The target was a ferredoxin from Geobacteraceae, or possibly one domain of it. Its site spanned helices, strands and loops, mixing acidic side chains with aromatic ones.

Target sequence: MTKAPLVDKDVCISCGLCVDNIPDVFRFDDDNKAECFDPNGAAEDVIQSDAIDACPVSCISWSTDPDYLKSFA

Starting antibody Fv: VH: QVQLVQSGAEVKKPGASVKVSCKASGYTILRDSTHWVRQAPGQGLEWMGRIDPFDGETKYAPRLQDRVTMTRDTSTSTVYMELSSLRSEDTAVYYCARSIGSNYNQPSVWGQGTTVTVSS VL: DVVMTQSPLSLPVTLGQPASISCKSSQSVQNEYGYNWLNWFQQRPGQSPRRLIYKASNRDSGVPDRFSGSGSGTDFTLKISRVEAEDVGVYYCMQTRESPRTFGQGTRLEIK

Predicted structure:
């Protein structure tokens, strides 16, 4: 995979929108912030429209960081 | 399939340190925090802290912050908890656990526990 | 630290009868979006703890439907609709809203 959604946890307000919209991609972490656990759990355009664009504080973006991408293996 | 296997029982004298290992299999420790929880004989559970995925940052219970260190070795999928300046009150079973929080899409898994006895 | 107070601390129950365990927190564990950051754990004799309920009312995978959680804010309840022999153990609530994570004192469930 060449990119994955990344939540800026300092900005995340724990509203649960992305977790509720795409539960196959996003979950709450141990600080109750959203995080991606499986970037392949939905199509990229679904992640864009229903999580990235929908986030009320715009805390989700696409990341290409190799170390981040490797963590999903 | 997912397991956390801990190192064996330890007997220590006051003032010593103990280092307990927690080896994960069936998943990578880069994805989930590892928590440590202890239980003194006949007592309840006390959260000690956690080590986070990716950056390996740690968060400790304030009561233990000066004495506890959590580390990891990603190449062996192993997390370590070290408690220094031991006293008799530290006698407990020490558990490592994955994801004791609110995530429902990952199994919550606990190690088998490691008995640490501190006696004079 | 958020103090979690369970009652009762000892709960003898007849097989097949319901059981109810209360957990109260010293401050709200509910956020402004309605999430209640409260989990329930079971520890059978001689075993490691096991998560039963997360976010107050959601059963973990493999947990029988006779277990249910309810409550909000500061007051939470774990119910077992029909107690079975395998339910013997100690039950803990834990809040995850604030650091450090804190557990209740435990409720020992026994068959009488």
């Amino acid at each position: 995979m060449t990119k994955a959604p990344l939540v800026d946890k300092d900005v995340c307000i724990s509203c649960g929108l992305c977790v509720d919209n795409i539960p196959d991609v996003f979950r709450f972490d141990d600080d109750n912030k959203a995080e991606c656990f499986d970037p392949n759990g939905a199509a990229e355009d679904v992640i864009q429209s229903d999580a990235i664009d929908a986030c009320p504080v715009s805390c989700i973006s696409w990341s290409t960081d190799p170390d981040y991408l490797k963590s999903f293996a | 399939q997912v397991q956390l296997v801990q190192s064996g029982a330890e007997v220590k004298k006051p003032g010593a340190s103990v280092k307990v290992s927690c080896k994960a299999s069936g998943y990578t420790i880069l994805r989930d925090s590892t928590h440590w929880v202890r239980q003194a004989p006949g007592q309840g559970l006390e959260w000690m802290g956690r080590i986070d995925p990716f950056d390996g940052e740690t968060k400790y219970a304030p009561r233990l912050q000066d004495r506890v260190t959590m580390t990891r070795d990603t190449s062996t999928s192993t997390v370590y908890m070290e408690l220094s300046s031991l006293r008799s009150e530290d006698t407990a079973v020490y558990y490592c656990a994955r994801s004791i929080g609110s995530n429902y899409n990952q199994p919550s898994v606990w190690g088998q526990g490691t008995t640490v006895t501190v006696s004079s | 630290d958020v103090v979690m107070t369970q009652s009762p601390l000892s709960l003898p129950v007849t097989l097949g009868q319901p059981a109810s365990i209360s957990c109260k927190s010293s401050q709200s564990v509910q956020n402004e979006y309605g999430y209640n950051w409260l989990n329930w754990f079971q520890q059978r004799p001689g075993q490691s703890p096991r998560r039963l309920i997360y976010k107050a009312s959601n059963r973990d995978s493999g947990v029988p439907d006779r277990f249910s959680g309810s409550g909000s804010g500061t007051d939470f309840t774990l119910k077992i609709s029909r107690v079975e022999a395998e339910d013997v153990g100690v039950y803990y609530c834990m809040q995850t809203r604030e650091s450090p994570r804190t557990f209740g004192q435990g409720t020992r469930l026994e068959i009488k």

Residues are numbered sequentially along each chain. Initially, both antibody chains met the target's D30–D31 loop, with the heavy chain also reaching target R27 and S71, and the light chain target I13–G16 and F28. All structures and binding effects here were computed, not measured, and may be mistaken.

## Candidate 1

Light-chain Y35P replaced a tyrosine that lay against target G16 and F28 and hydrogen-bonded to D20, while light-chain R97F replaced an arginine grazing target N32. This candidate was predicted to bind about as strongly as the start, which was kept. Proline only brushed target S14 and F28, suggesting that the tyrosine was dispensable, unless R97F compensated.

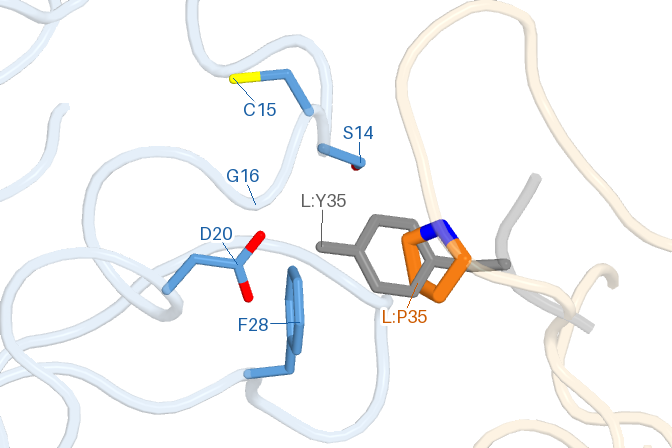
Light-chain Y35P, old side chain gray and new orange, with target S14, C15, G16, D20 and F28 in blue. The close-ups each come from a single predicted structure, whose polar contacts are dashed; the text goes by what most predictions agree on, which may be fewer bonds.

## Candidate 2

Heavy-chain G101K, at a glycine whose backbone hydrogen-bonded to target D30, accompanied light-chain Y35N. The predicted effect was strongly affinity-reducing. No reliable pose emerged, so crowding by lysine was only a guess.

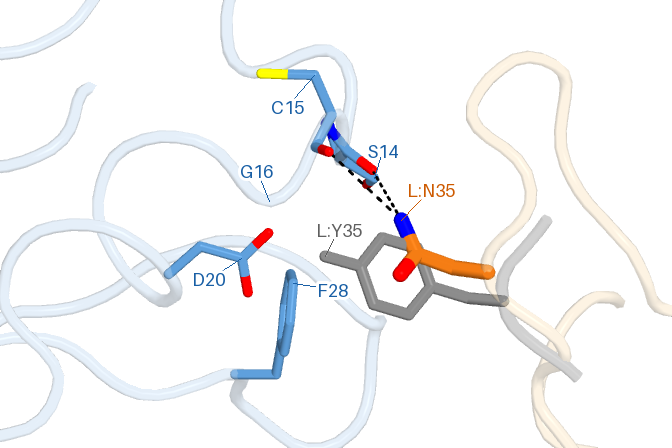
Light-chain Y35N with target G16, D20 and F28.

## Candidate 3

The heavy chain received T28L, R31Y and I100V. R31 had hydrogen-bonded to target R27, C36 and S71 and leaned on F72, whereas T28 and I100 had skimmed target S71 and D30, respectively. Impaired binding was predicted. The pose was uncertain, leaving the well-connected arginine's loss a plausible but unproven cause.

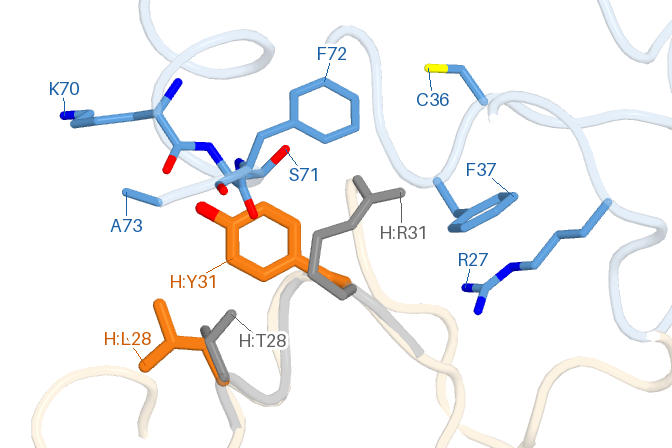
Heavy-chain R31Y and T28L laid onto the earlier pose, with target R27, C36, S71 and F72.

## Candidate 4

Heavy-chain K59M and G101F came with light-chain N31D. The old residues had, respectively, salt-bridged to target D31 and hydrogen-bonded to target D30 and S14. Per the model, these mutations probably lowered affinity. Lost positive charge or added bulk beside the acidic loop may have mattered, but no dependable pose showed which.

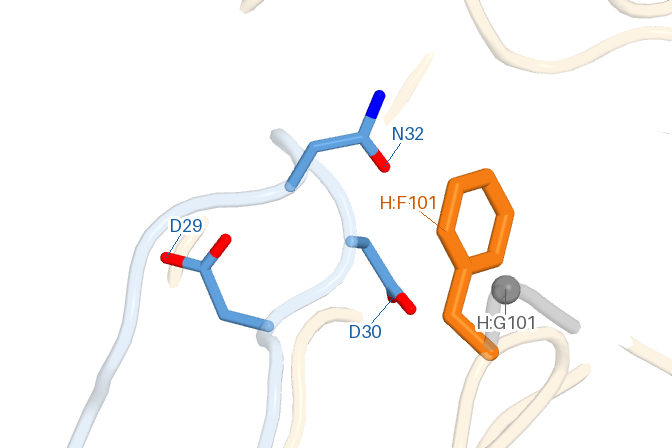
Heavy-chain G101F with target D29, D30 and N32.

## Candidate 5

Heavy-chain F54W enlarged a ring resting on target Y68 and S71, heavy-chain S102L replaced a serine grazing target N32, and light-chain Y35N returned. This candidate was predicted to bind more weakly than the start. Its placement was too uncertain to explain why.

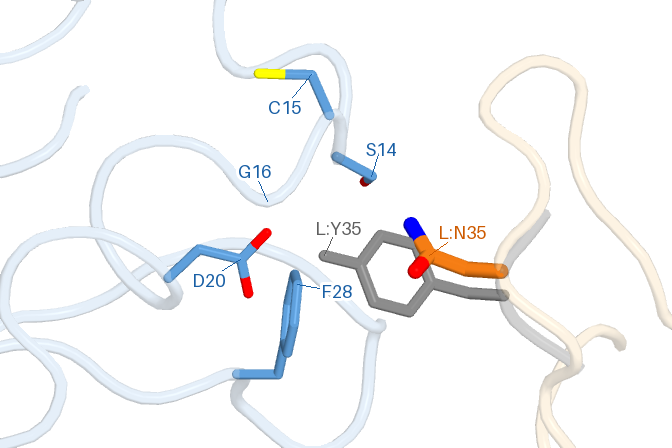
Light-chain Y35N with target S14, G16, D20 and F28.

## Candidate 6

Heavy-chain R31Q replaced the arginine spanning target R27 to F72, and heavy-chain Y104F a tyrosine brushing target V19 and P23. Light-chain R101Y replaced an arginine bonded to the target's D30 backbone and D31 carboxylate. The prediction marked the set as sharply affinity-reducing. No trustworthy pose resulted, though removing positive charges facing an acidic site plausibly hurt.

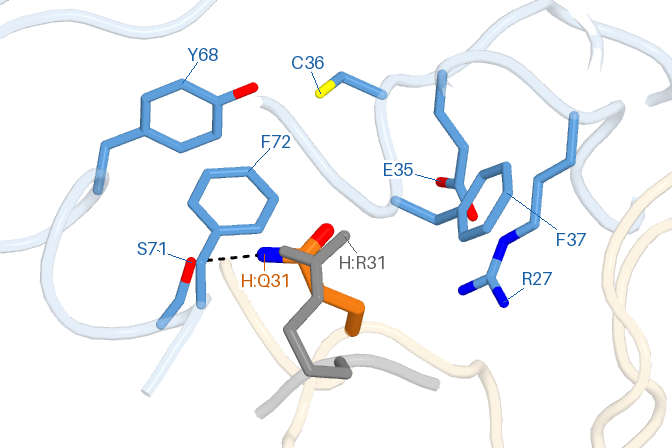
Heavy-chain R31Q with target R27, C36, S71 and F72.

## Candidate 7

The binder took heavy-chain L30H and D32Y and light-chain K55V. D32 had salt-bridged to target R27, while L30 and K55 had skimmed target S71 and F28, respectively. Essentially no net effect on binding was predicted, and the start was kept. The bridge vanished, perhaps offset by heavy-chain N103 settling against target D30 and heavy-chain Q106 against target R27.

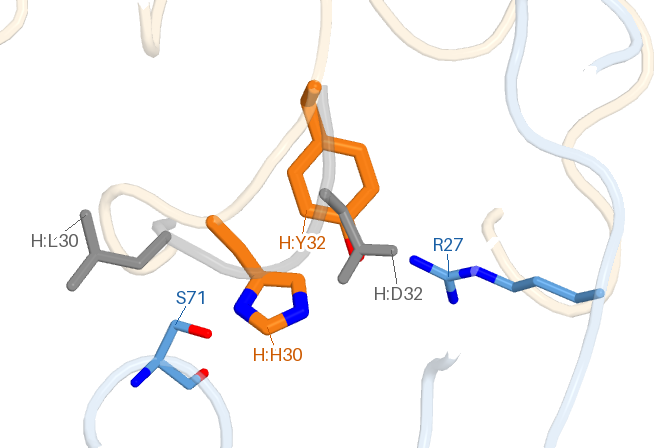
Heavy-chain D32Y and L30H with target R27 and S71.

## Candidate 8

Light-chain Y33L replaced a ring covering target I13, S14 and C15. Per the model, it probably left affinity about unchanged, and it was not kept. Leucine held only C15, and light-chain N31 lost its hydrogen bond to target S14, suggesting that this edge tolerated lighter coverage.

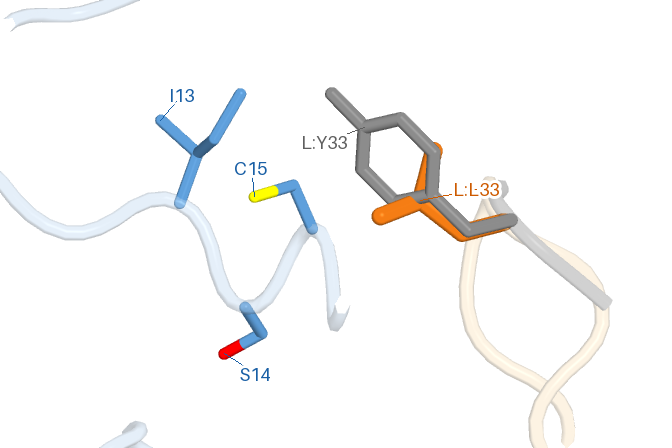
Light-chain Y33L with target I13, S14 and C15.

## Candidate 9

Heavy-chain R50N replaced a salt-bridge partner of target D31. Light-chain Y35L and W37H replaced rings lying against target F28, the tryptophan also meeting target N32. This candidate was predicted to bind far more weakly than the start. The pose was unresolved, but losing charge pairing and aromatic surface together may have been too costly.

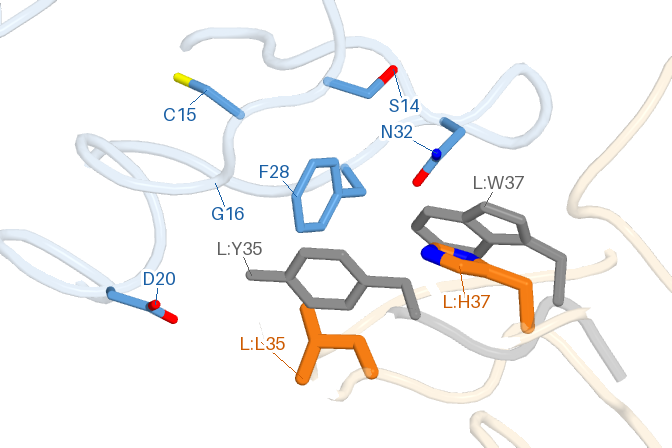
Light-chain Y35L and W37H with target G16, D20, F28 and N32.

## Candidate 10

Light-chain R101K changed the arginine that hydrogen-bonded to the target's D30 backbone and salt-bridged to D31. It was predicted to be affinity-enhancing and became the best design so far. Lysine kept both interactions, consistent with positive charge suiting this spot, while heavy-chain R31 lost its backbone bond to target R27. These contacts did not explain the gain.

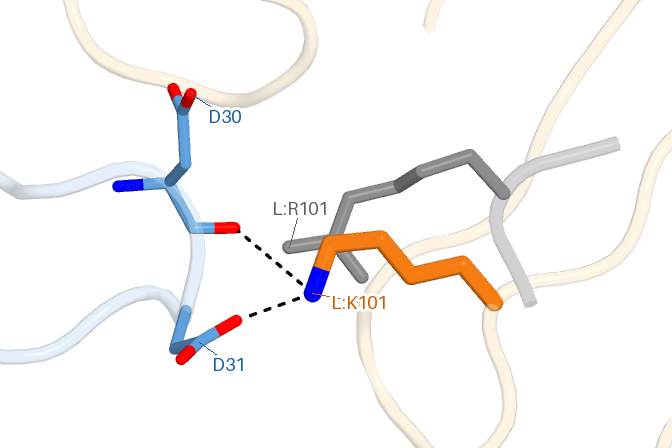
Light-chain R101K with target D30 and D31.

## Candidate 11

The R101K design was changed by heavy-chain P53D, at a proline without lasting target contact. What followed was a predicted impairment of binding. Aspartate made no steady contact either, but heavy-chain D32 lost its bridge to target R27 and sat near the like-charged target D30, suggesting an indirect cost.

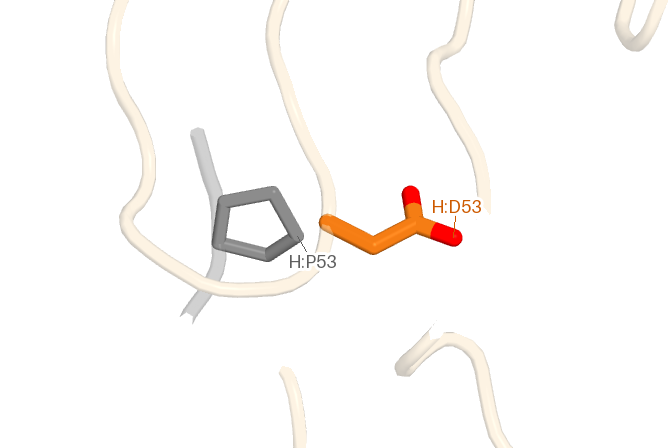
Heavy-chain P53D, with no target residue close enough to draw.

## Candidate 12

Heavy-chain P53D returned with heavy-chain N105T and light-chain R97F. N105 had rested on target F37, and R97 had grazed target N32. Per the model, the combination probably boosted affinity, and all three mutations were carried forward.

T105 lay against target R27 and hydrogen-bonded to the F28 backbone. Heavy-chain S33 and R50 gained contacts with target D30, although losses included the bridge from light-chain K101 to target D31. Threonine, offering both a hydroxyl and a methyl, was a plausible contributor but was never tested alone.

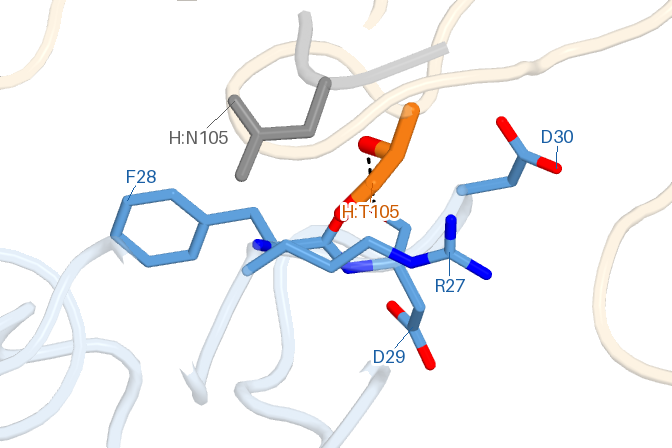
Heavy-chain N105T with target R27, F28, D29 and D30, the old binder laid onto the new pose.

## Candidate 13

Heavy-chain D52G removed an aspartate near the like-charged target D30. Against the best design so far, its predicted effect was affinity-reducing. Glycine made no stable contact, and heavy-chain S99, G101 and S102 lost contacts with target D30, R27 and F37, respectively. Those losses may have outweighed any relief of repulsion.

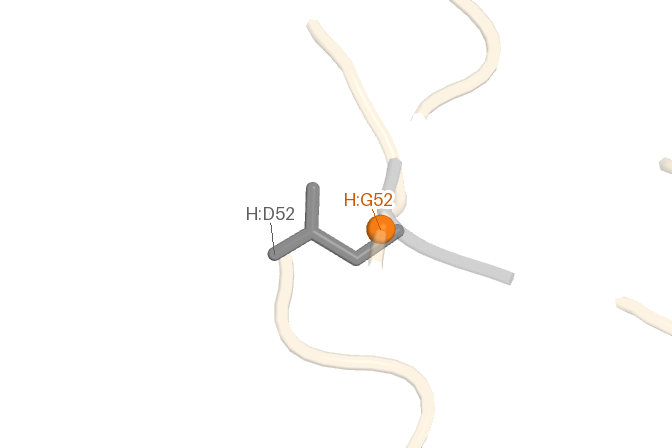
Heavy-chain D52G, with no target residue near enough to show.

## Candidate 14

Heavy-chain D52G was evaluated again with heavy-chain T28N, at a threonine then lacking steady target contact. This candidate was predicted to bind more strongly and became the best design so far.

The pose shifted. N28 hydrogen-bonded to the target's S71 backbone, and heavy-chain D53 salt-bridged to target K9, though it also approached the like-charged D29. Heavy-chain D32 lost its bridge to target R27. Since D52G alone had fared worse, T28N made the difference here, perhaps because its amide steadied the new pose.

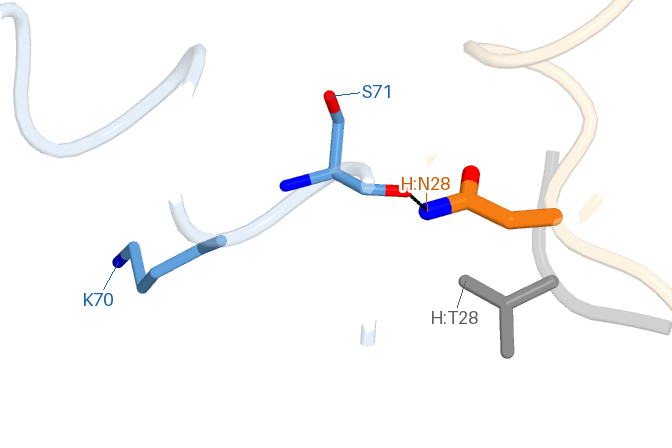
Heavy-chain T28N with target K70 and S71, the old binder laid onto the new pose.

## Candidate 15

Light-chain K55S shortened a lysine that only brushed target F28. No appreciable change in binding was predicted, and the mutation was not kept. Serine made no lasting contact, so the original touch probably contributed little.

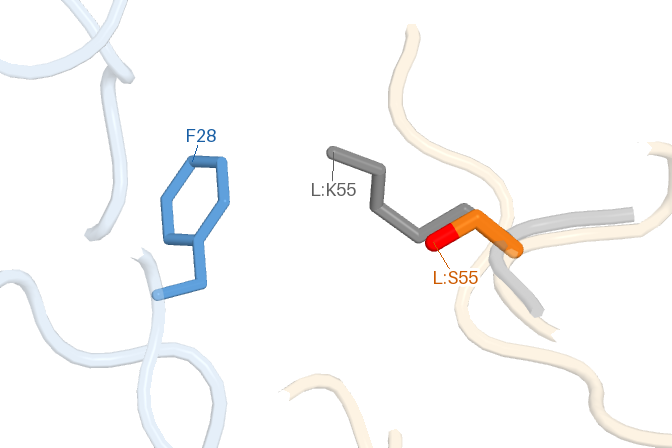
Light-chain K55S with target F28.

## Candidate 16

Heavy-chain N28K and S99H changed residues hydrogen-bonded to target S71 and D30, respectively, while light-chain Y35M replaced the ring on target G16 and F28. Per the model, they probably lowered affinity greatly. K28 bonded to the target's A73 backbone instead, H99 kept the backbone bond, and M35 met target C15 and F28. Heavy-chain L30 also left target S71, so a loosened hold there may have contributed, though no mutation was isolated.

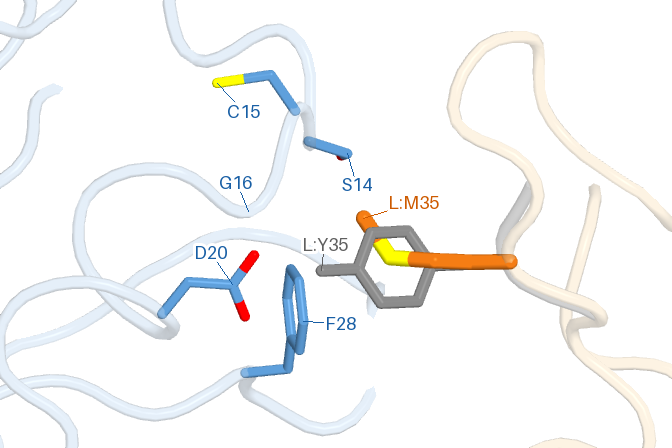
Light-chain Y35M with target C15, G16 and F28.

## The resulting design

Candidate 14 was the overall best, with a confidently modelled interface and far better predicted binding than the start. It carried heavy-chain T28N, D52G, P53D and N105T, and light-chain R97F and R101K.

Final sequence: VH: QVQLVQSGAEVKKPGASVKVSCKASGYNILRDSTHWVRQAPGQGLEWMGRIGDFDGETKYAPRLQDRVTMTRDTSTSTVYMELSSLRSEDTAVYYCARSIGSNYTQPSVWGQGTTVTVSS VL: DVVMTQSPLSLPVTLGQPASISCKSSQSVQNEYGYNWLNWFQQRPGQSPRRLIYKASNRDSGVPDRFSGSGSGTDFTLKISRVEAEDVGVYYCMQTFESPKTFGQGTRLEIK

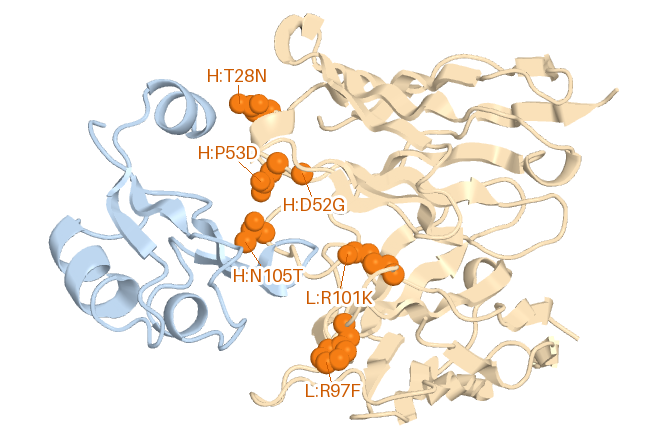
The final complex, target pale blue and binder pale orange, with side chains that differ from the start as orange spheres.

## What the predictions favored

The predictions favored hydrogen bonds and positive charge around target D30 and D31. Heavy-chain H35 and the backbone of heavy-chain residues 99–103 held D30, while heavy-chain R50 and light-chain K101 paired with D31, lysine outperforming arginine at the latter position.

Around this center, the favored design placed polar heavy-chain N103 and T105 on target R27, and heavy-chain N28 and R31 as hydrogen-bonding partners for target S71. Aromatic heavy-chain F54 covered target Y68, and light-chain W37 covered target F28 and N32. Light-chain positions 33 and 55 tolerated smaller side chains.

The predictions disfavored combinations that enlarged heavy-chain G101, replaced heavy-chain R31 or removed positive charge facing target D31, although none of these changes was tested alone. Context mattered too: heavy-chain P53D and D52G each lowered predicted affinity singly, yet each belonged to a combination that raised it.